# Side-chain changes in a minibinder against FtsQ

The target was the bacterial cell division protein FtsQ.

Target sequence: MLTGERHYTRNDDIRQSILALGAPGTFMTQDVNIIQSQIERLPWIKQASVRKQWPDELKIHLVEYVPIARWNDQHMVDAEGNTFSVPAERTSKQVLPMLYGPEGSASEVLQGYRDMGQVLAKDRFTLKEAAMTARRSWQLTLNNDIKLNLGRGDTMKRLARFVELYPVLQQQAQTDGKRISYVDLRYDSGAAVGWAPLPPEESNQQQNQAQAEQQ

Starting binder sequence: GLKELIKEFFKAAQKKFGSEDFVFVPTNNIKDLKSFSPGEIEDDDVEDLALSIRGFEPDDDEDEDDKKMKKVLKKIEDNKDFKEILKKKYGQ

Predicted structure:
């Protein structure tokens, strides 16, 4: 009998884990600690508790890792910085931010994601992606697809500079009928700004709204 | 000259974005932001622009556009007029 909240674990995963220990005839004589250890080999299981219940039943309680973000495409990371794997077909509908960094740096990248997210949240931005290179250079993608390059130095100050610039840049974009595509902040006191055309659907909506207001 | 090097730097940066729709924005006066296209640089702008692009460091040696920007920035930093600007501003 399986208990615990299960987003990823299927009954067959547990059955196959137990069957990997040996012949069914030795099942009820198995040490519950061995069964527990075998179940905990599943990458998305944080903890398993196994009890024998008279006369012939096992009670298994599962605690899965709970992801807060995807990590380097093929993994996930939880709120404590633990990385783990889940079969891709079991996560395909989950919408999570994407974090990238050198192997073993998940906790560092997660902390940067949180710190930068707090600064951006004051102006209603959310992070779609946060990437840190081996040289500790940061690139961000905002929920509106603006890409920021913060580089290695003074990243929080550069991020604050973007926040100060944004209202002016956004008004210019609206005036010119375009969108902010990229802001490169890797300068002591400047920013390089790339513009892009509005997507056709957004352009049509803006044109239709302006024409309706004139009529 | 320094003006031409700044134009070359901005042309390299523009190529990185893949469009002609690029500007550089000095951030020394947020209340009166000015933006500059590569072809719209006047003599009066040269000092502020040269100072504003300082500190550019490419993050990835494999990015050819960043490599070109770094090379041009080195030429700017070695320029006699820019060195005089730094001495005037910072006593260097």
């Amino acid at each position: 009998m399986l208990t615990g909240e299960r987003h990823y674990t299927r009954n067959d995963d547990i059955r196959q884990s137990i069957l990997a220990l040996g012949a069914p005839g030795t099942f009820m004589t198995q040490d519950v600690n061995i069964i527990q250890s075998q179940i905990e080999r599943l990458p998305w299981i944080k903890q398993a508790s196994v009890r024998k219940q008279w006369p012939d039943e096992l009670k298994i309680h599962l605690v899965e890792y709970v992801p807060i973000a995807r990590w380097n495409d093929q993994h996930m990371v939880d709120a404590e910085g633990n990385t783990f794997s889940v079969p891709a077909e079991r996560t395909s509908k989950q919408v999570l931010p994407m974090l990238y960094g050198p192997e073993g740096s998940a906790s560092e990248v997660l902390q940067g994601y949180r710190d930068m997210g707090q600064v951006l949240a004051k102006d209603r931005f959310t992070l779609k992606e946060a990437a840190m290179t081996a040289r500790r250079s940061w690139q961000l993608t905002l929920n509106n697809d603006i890409k920021l390059n913060l580089g290695r130095g003074d990243t929080m100050k550069r991020l604050a500079r973007f926040v100060e610039l944004y209202p002016v840049l956004q008004q210019q974009a609206q005036t010119d009928g375009k969108r902010i595509s990229y802001v490169d902040l890797r300068y002591d006191s400047g920013a390089a700004v790339g513009w892009a055309p509005l997507p056709p659907e957004e352009s049509n909506q803006q044109q239709n709204q302006a024409q309706a207001e004139q009529q | 000259g320094l003006k031409e090097l700044i134009k070359e730097f901005f042309k390299a940066a523009q190529k990185k974005f893949g469009s002609e729709d690029f500007v550089f924005v000095p951030t020394n006066n947020i209340k009166d932001l000015k933006s500059f296209s590569p072809g719209e640089i006047e003599d009066d702008d040269v000092e502020d622009l040269a100072l504003s692009i300082r500190g550019f460091e490419p993050d990835d040696d494999e990015d050819e556009d960043d490599k070109k920007m770094k090379k041009v920035l080195k030429k700017i930093e070695d320029n006699k007029d820019f060195k005089e600007i730094l001495k005037k501003k910072y006593g260097q």

All structures and changes in binding described here were computed from models of the interface, not measured.

## The paired strands

The first variant replaced F with V at position 22, in the binder's first strand, where the ring had rested on target A192. It was predicted to diminish binding, so the starting design remained the template, the best design so far. Valine touched target Y182 instead, and was probably too short to cover the surface the ring had filled.

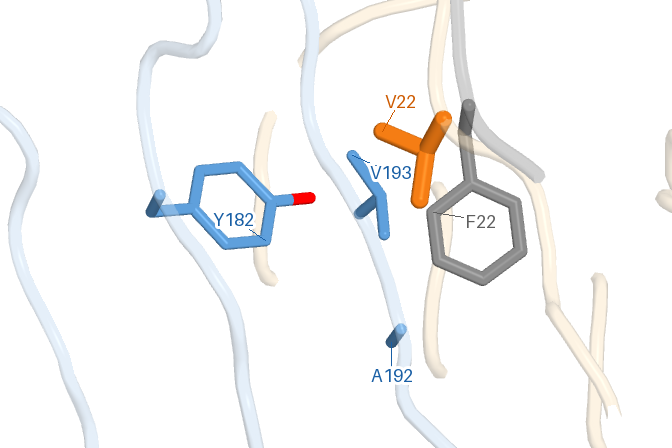
F to V at position 22 near target Y182, A192 and V193, with the old side chain gray, the new one orange and target residues blue. In every panel, a dashed line is a polar contact in that particular model; some don't hold up in repeat predictions, and the text doesn't count them.

Next came V to T at position 23. This valine had made a backbone hydrogen bond with target V193 and leaned against W195. The variant came out ahead in the prediction and became the template. Threonine kept the backbone pairing and hydrogen-bonded to W195, likely helping because it offers a hydroxyl while retaining the branched shape that suits a strand.

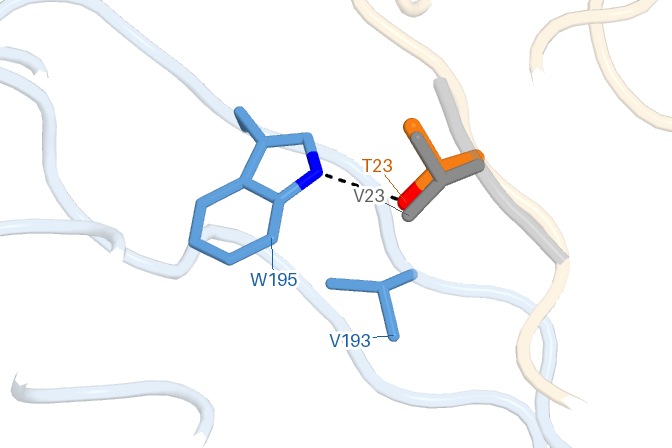
V to T at position 23, with target V193 and W195.

## The loops and the target's helical face

The replacement F to Q at position 56 altered a binder loop residue that had lain against target R186 and Y187. The result was a poorer predicted binder. Glutamine held only the Y187 contact, while binder E57 lost its salt bridge to target R152 and binder D59 its hydrogen bond to target S137. A neutral amide apparently offered too little in exchange for the ring.

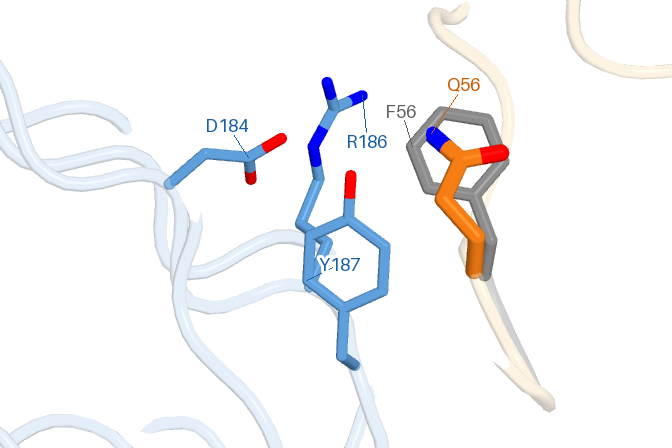
F to Q at position 56, with target D184, R186 and Y187.

In another binder loop, L to R at position 33 removed a leucine that had nestled against L165 and V168 on a target helix. This variant fell behind in the prediction. Arginine hydrogen-bonded to target Q171 but left both hydrophobic residues, suggesting that this patch prefers a nonpolar partner.

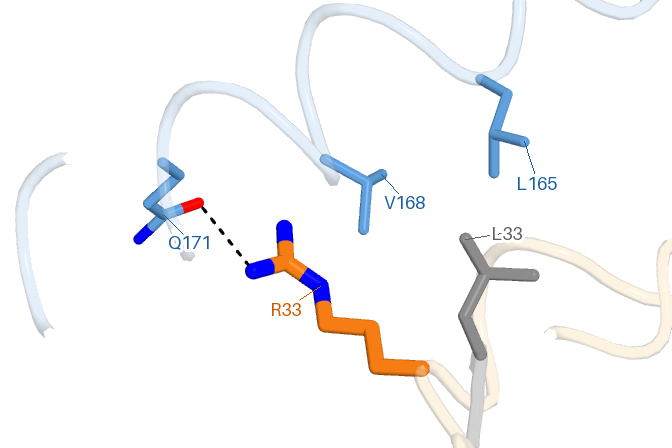
L to R at position 33, with target L165, V168 and Q171.

One variant combined V to R at position 25 with D to E at position 61. The valine had paired through its backbone with target A191, and the loop aspartate had formed a salt bridge with target R135. Together the replacements were predicted to diminish binding. R25 kept the pairing, but binder T27 and L33 both slipped off target L165. E61 found no stable partner, although binder D60 picked up target R152. A long charged side chain may have disturbed the hydrophobic patch, but the effects cannot be separated.

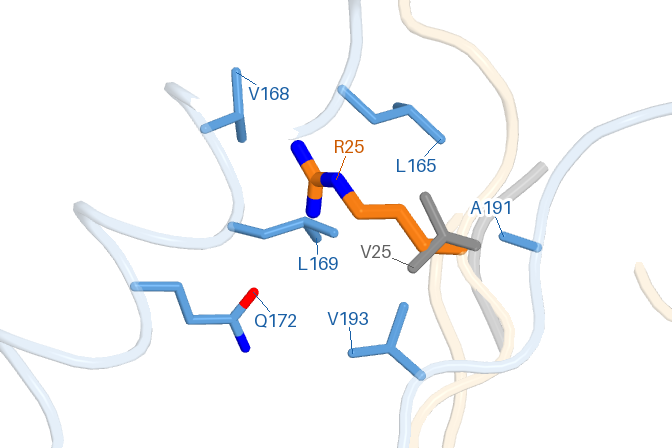
V to R at position 25, with target L165, V168, L169, A191 and V193.

The same A191-paired valine was then changed alone, V to S at position 25. This was a poorer predicted binder than the template. The backbone bond survived and binder P26 gained one to target S189, but binder T27 lost its own backbone bond to S189 and its contact with R161 and L165. Valine's compact, nonpolar side chain probably helps position the following loop.

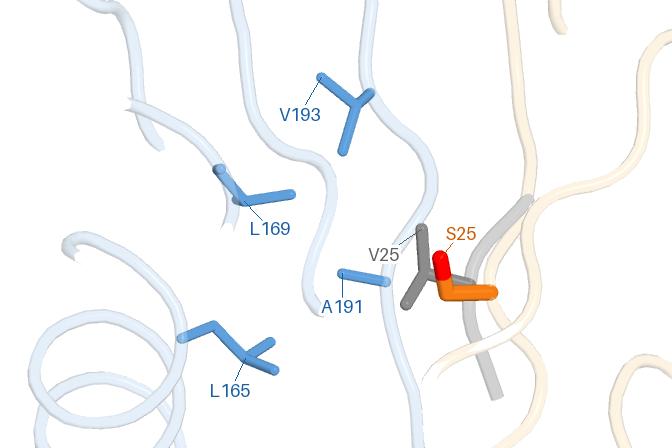
V to S at position 25, with target L165, L169, A191 and V193.

L to P at position 33 was paired with E to N at position 57. The leucine had covered target L165 and V168, and the glutamate had bridged to target R152. Predicted binding was essentially unchanged, and the template stayed. Proline still met V168, and binder I30 took up contact with L165 as T27 let go, while N57 only grazed the target's arginines. Keeping the helix covered by nonpolar groups may explain why proline was tolerated where arginine was not.

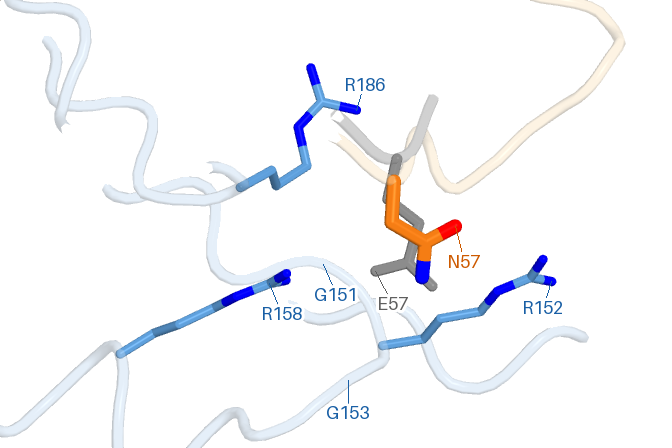
E to N at position 57, with target R152, R158 and R186.

## The binder's first helix

F to M at position 17 changed a helix residue whose ring had sat on target Y182 and D184. It was predicted to boost binding and was carried forward. Methionine kept Y182 and reached A192 and V193, so its flexible chain seems to have fitted this nonpolar part of the sheet better. That apparently outweighed the loss of binder R54's backbone bond to target D188 and binder E57's salt bridge to target R152.

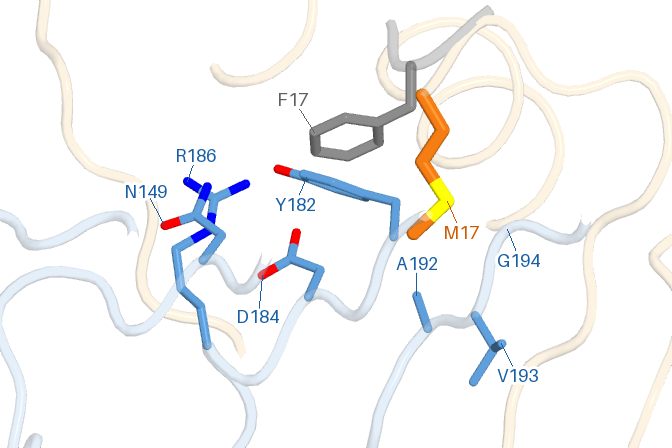
F to M at position 17, with target Y182, D184, A192 and V193.

The following variant had M to W at position 17 and D to Q at position 59. The methionine had touched target Y182, A192 and V193, while the loop aspartate had hydrogen-bonded to R135 and S137 and formed a salt bridge with R186. The pair came out far behind in the prediction, and the binder shifted on the target. W17 missed V193, Q59 moved to R186, Y187 and D188 without the salt bridge, and binder F9 and F22 lost their hold on target Y187 and A192. Either the bulky indole or the longer, uncharged glutamine could have been responsible.

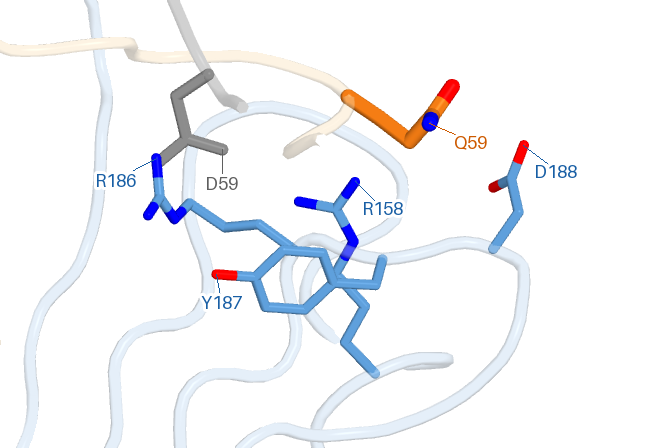
D to Q at position 59, with the old binder laid onto the new pose and target R158, R186, Y187 and D188.

## The second helix and the acidic loop

In the binder's second helix, S to A at position 52 removed a hydroxyl that had bonded to the backbone of target S189. The prediction hardly moved, and the serine was kept. Alanine only brushed target Y187 and S189, so that hydrogen bond probably contributed little.

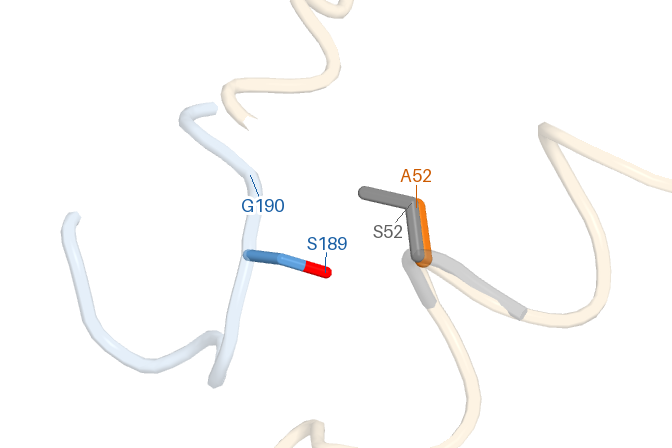
S to A at position 52, with target S189 and G190.

P to V at position 58 replaced a loop proline that had scarcely reached target R186. The variant came out level with the template in the prediction and was not adopted. The backbone of V58 bonded to target R152, and binder E57 settled against G151 and R152, but these added contacts brought no evident gain.

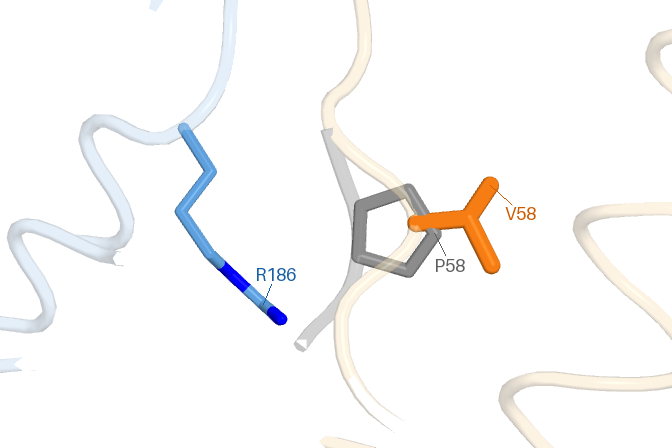
P to V at position 58, beside target R186.

The same proline, at the fringe of target R186, was also tested as P to Y at position 58. Predicted binding was again about the same, leaving the template in place. Tyrosine merely skimmed target R152 and R186, and binder E57 rearranged as it had with valine. This side chain seems to matter little to the interface.

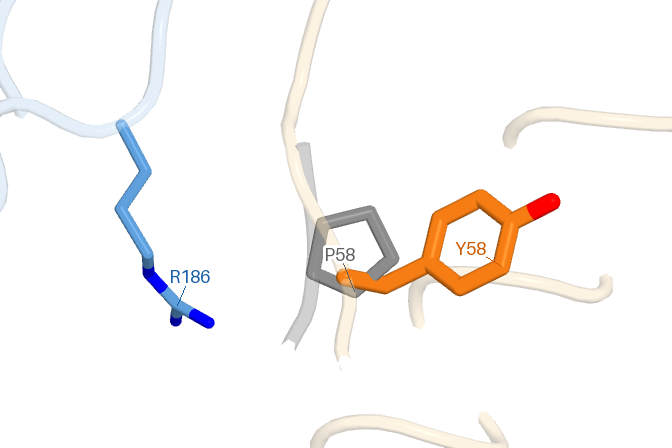
P to Y at position 58, beside target R186.

A to V at position 13, in the first helix, came with D to N at position 59. The alanine had been in marginal contact with target Y187, and the aspartate had engaged R135, S137 and R186. The variant was neither a better nor a poorer predicted binder and was set aside. V13 remained peripheral. N59 gave up the salt bridge but stayed against S137 and hydrogen-bonded to target N149 and R186, suggesting that a short polar side chain can serve here without a charge.

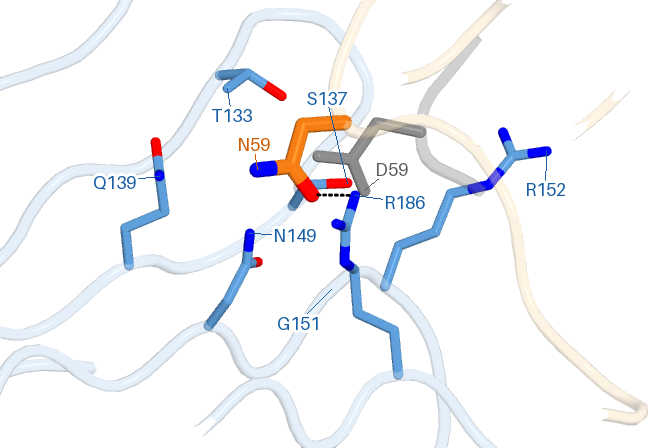
D to N at position 59, with target S137, N149 and R186.

D to K at position 59 reversed the charge of that aspartate, the partner of target S137 and R186. It was predicted to diminish binding sharply. Lysine left the site for a salt bridge with target D188, while binder F9 lost target Y187 and binder M17 lost V193. A long positive side chain was probably ill suited to a site flanked by arginines, and the disturbance reached the first helix.

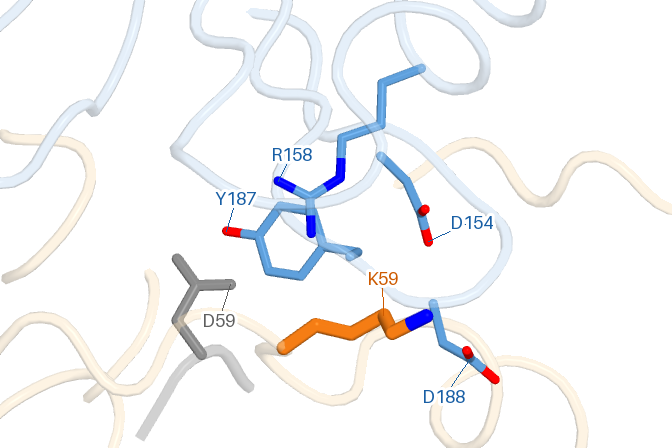
D to K at position 59, with the old binder laid onto the new pose and target R158, Y187 and D188.

## Around the target's Y187 loop

F to Y at position 24 was made together with F to R at position 56. The strand phenylalanine had lain across target Y187, G190, A191 and A192, and the loop phenylalanine against R186 and Y187. This combination was a better predicted binder and became the template. Y24 kept the same contacts. R56 stayed on Y187 and formed a salt bridge with target D184, despite the like charge of nearby R186, and binder R54 regained its backbone bond to target D188. The salt bridge, which glutamine could not supply, is a plausible reason, but neither replacement was tested alone.

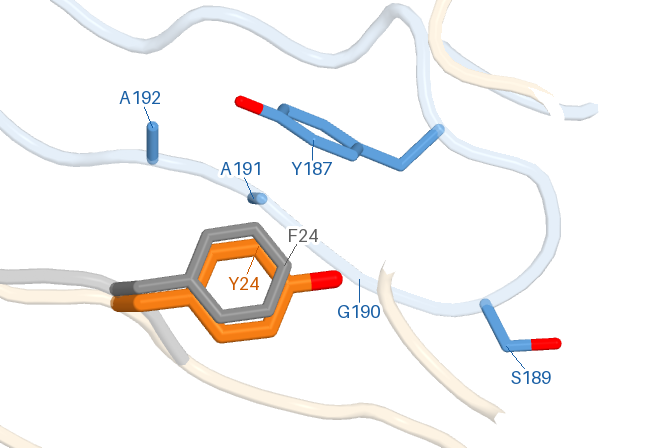
F to Y at position 24, with target Y187, G190, A191 and A192.

Y to L at position 24 was coupled with V to P at position 25. The tyrosine had spanned target Y187 and G190 to A192, and the valine's backbone had paired with A191. The variant fell far behind in the prediction, and the model could not place it reliably on the target. Proline lacks the amide hydrogen used in strand pairing, and leucine covers less surface than an aromatic ring, so either may have undermined the central strand.

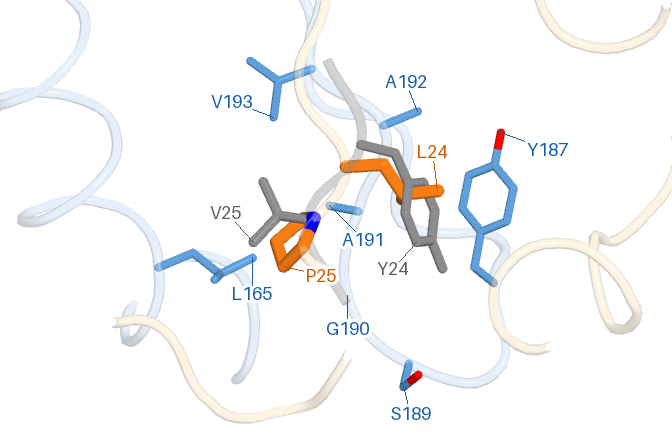
Y to L at position 24 and V to P at position 25, with target Y187, G190, A191 and A192.

T to L at position 27 changed a loop threonine that had touched target R161, L165 and G190 and hydrogen-bonded to the backbone of S189 and G190. Predicted binding held steady, and threonine was retained. Leucine kept the backbone bond to S189 and lay against R161, S189 and G190, though neither it nor binder L33 now touched L165. The backbone bond may matter more here than the hydroxyl.

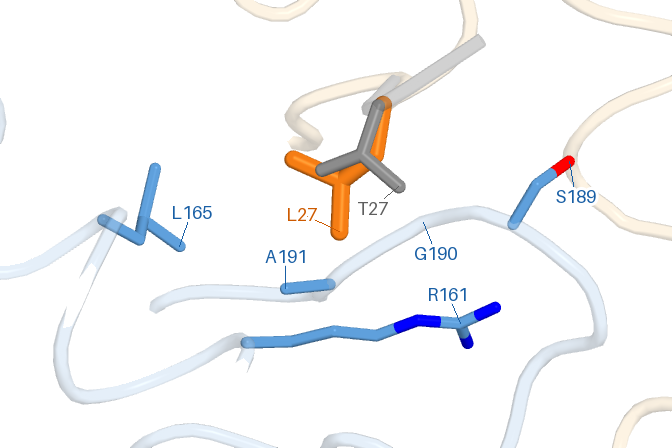
T to L at position 27, with target R161, L165, S189 and G190.

## What FtsQ wants from a binder

The best design carried F to M at position 17, V to T at position 23, F to Y at position 24 and F to R at position 56. It was a far better predicted binder than the starting design, with a confidently modelled interface.

Best design sequence: GLKELIKEFFKAAQKKMGSEDFTYVPTNNIKDLKSFSPGEIEDDDVEDLALSIRGREPDDDEDEDDKKMKKVLKKIEDNKDFKEILKKKYGQ

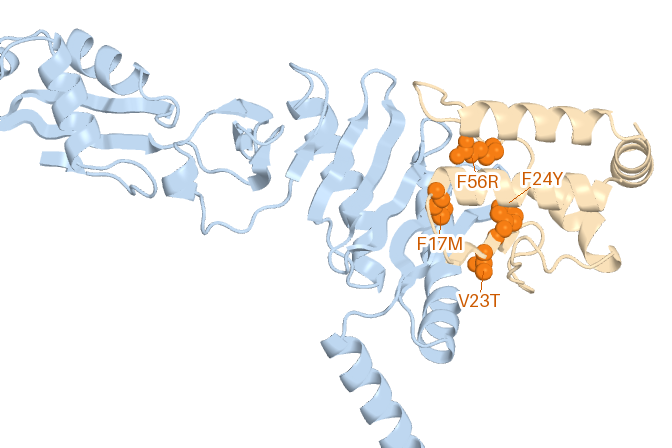
The whole final complex, with the target pale blue, the binder pale orange and the side chains that differ from the start as orange spheres.

The predictions favored a binder strand, residues 21 to 25, paired along target A191 to W195. They preferred phenylalanine at position 22 over A192, threonine at 23 to hydrogen-bond with W195, and valine at 25. Every template had an aromatic ring at 24, which shared target Y187 with binder F9 and I53.

Beside the strand, the models favored flexible methionine at 17 against target Y182, A192 and V193, and a nonpolar residue at 33 against the helix bearing L165 and V168. In the acidic loop, they favored a short aspartate or asparagine at 59 near target R186. Arginine at 56, reaching target D184, did well in company with tyrosine at 24. Positions 13, 27, 52, 57 and 58 tolerated the replacements tried.

The predictions argued against valine at 22, serine at 25, arginine at 33, glutamine at 56 and especially lysine at 59. Arginine or proline at 25, leucine at 24, tryptophan at 17, glutamine at 59 and glutamate at 61 also merit caution, though each was seen only alongside another replacement.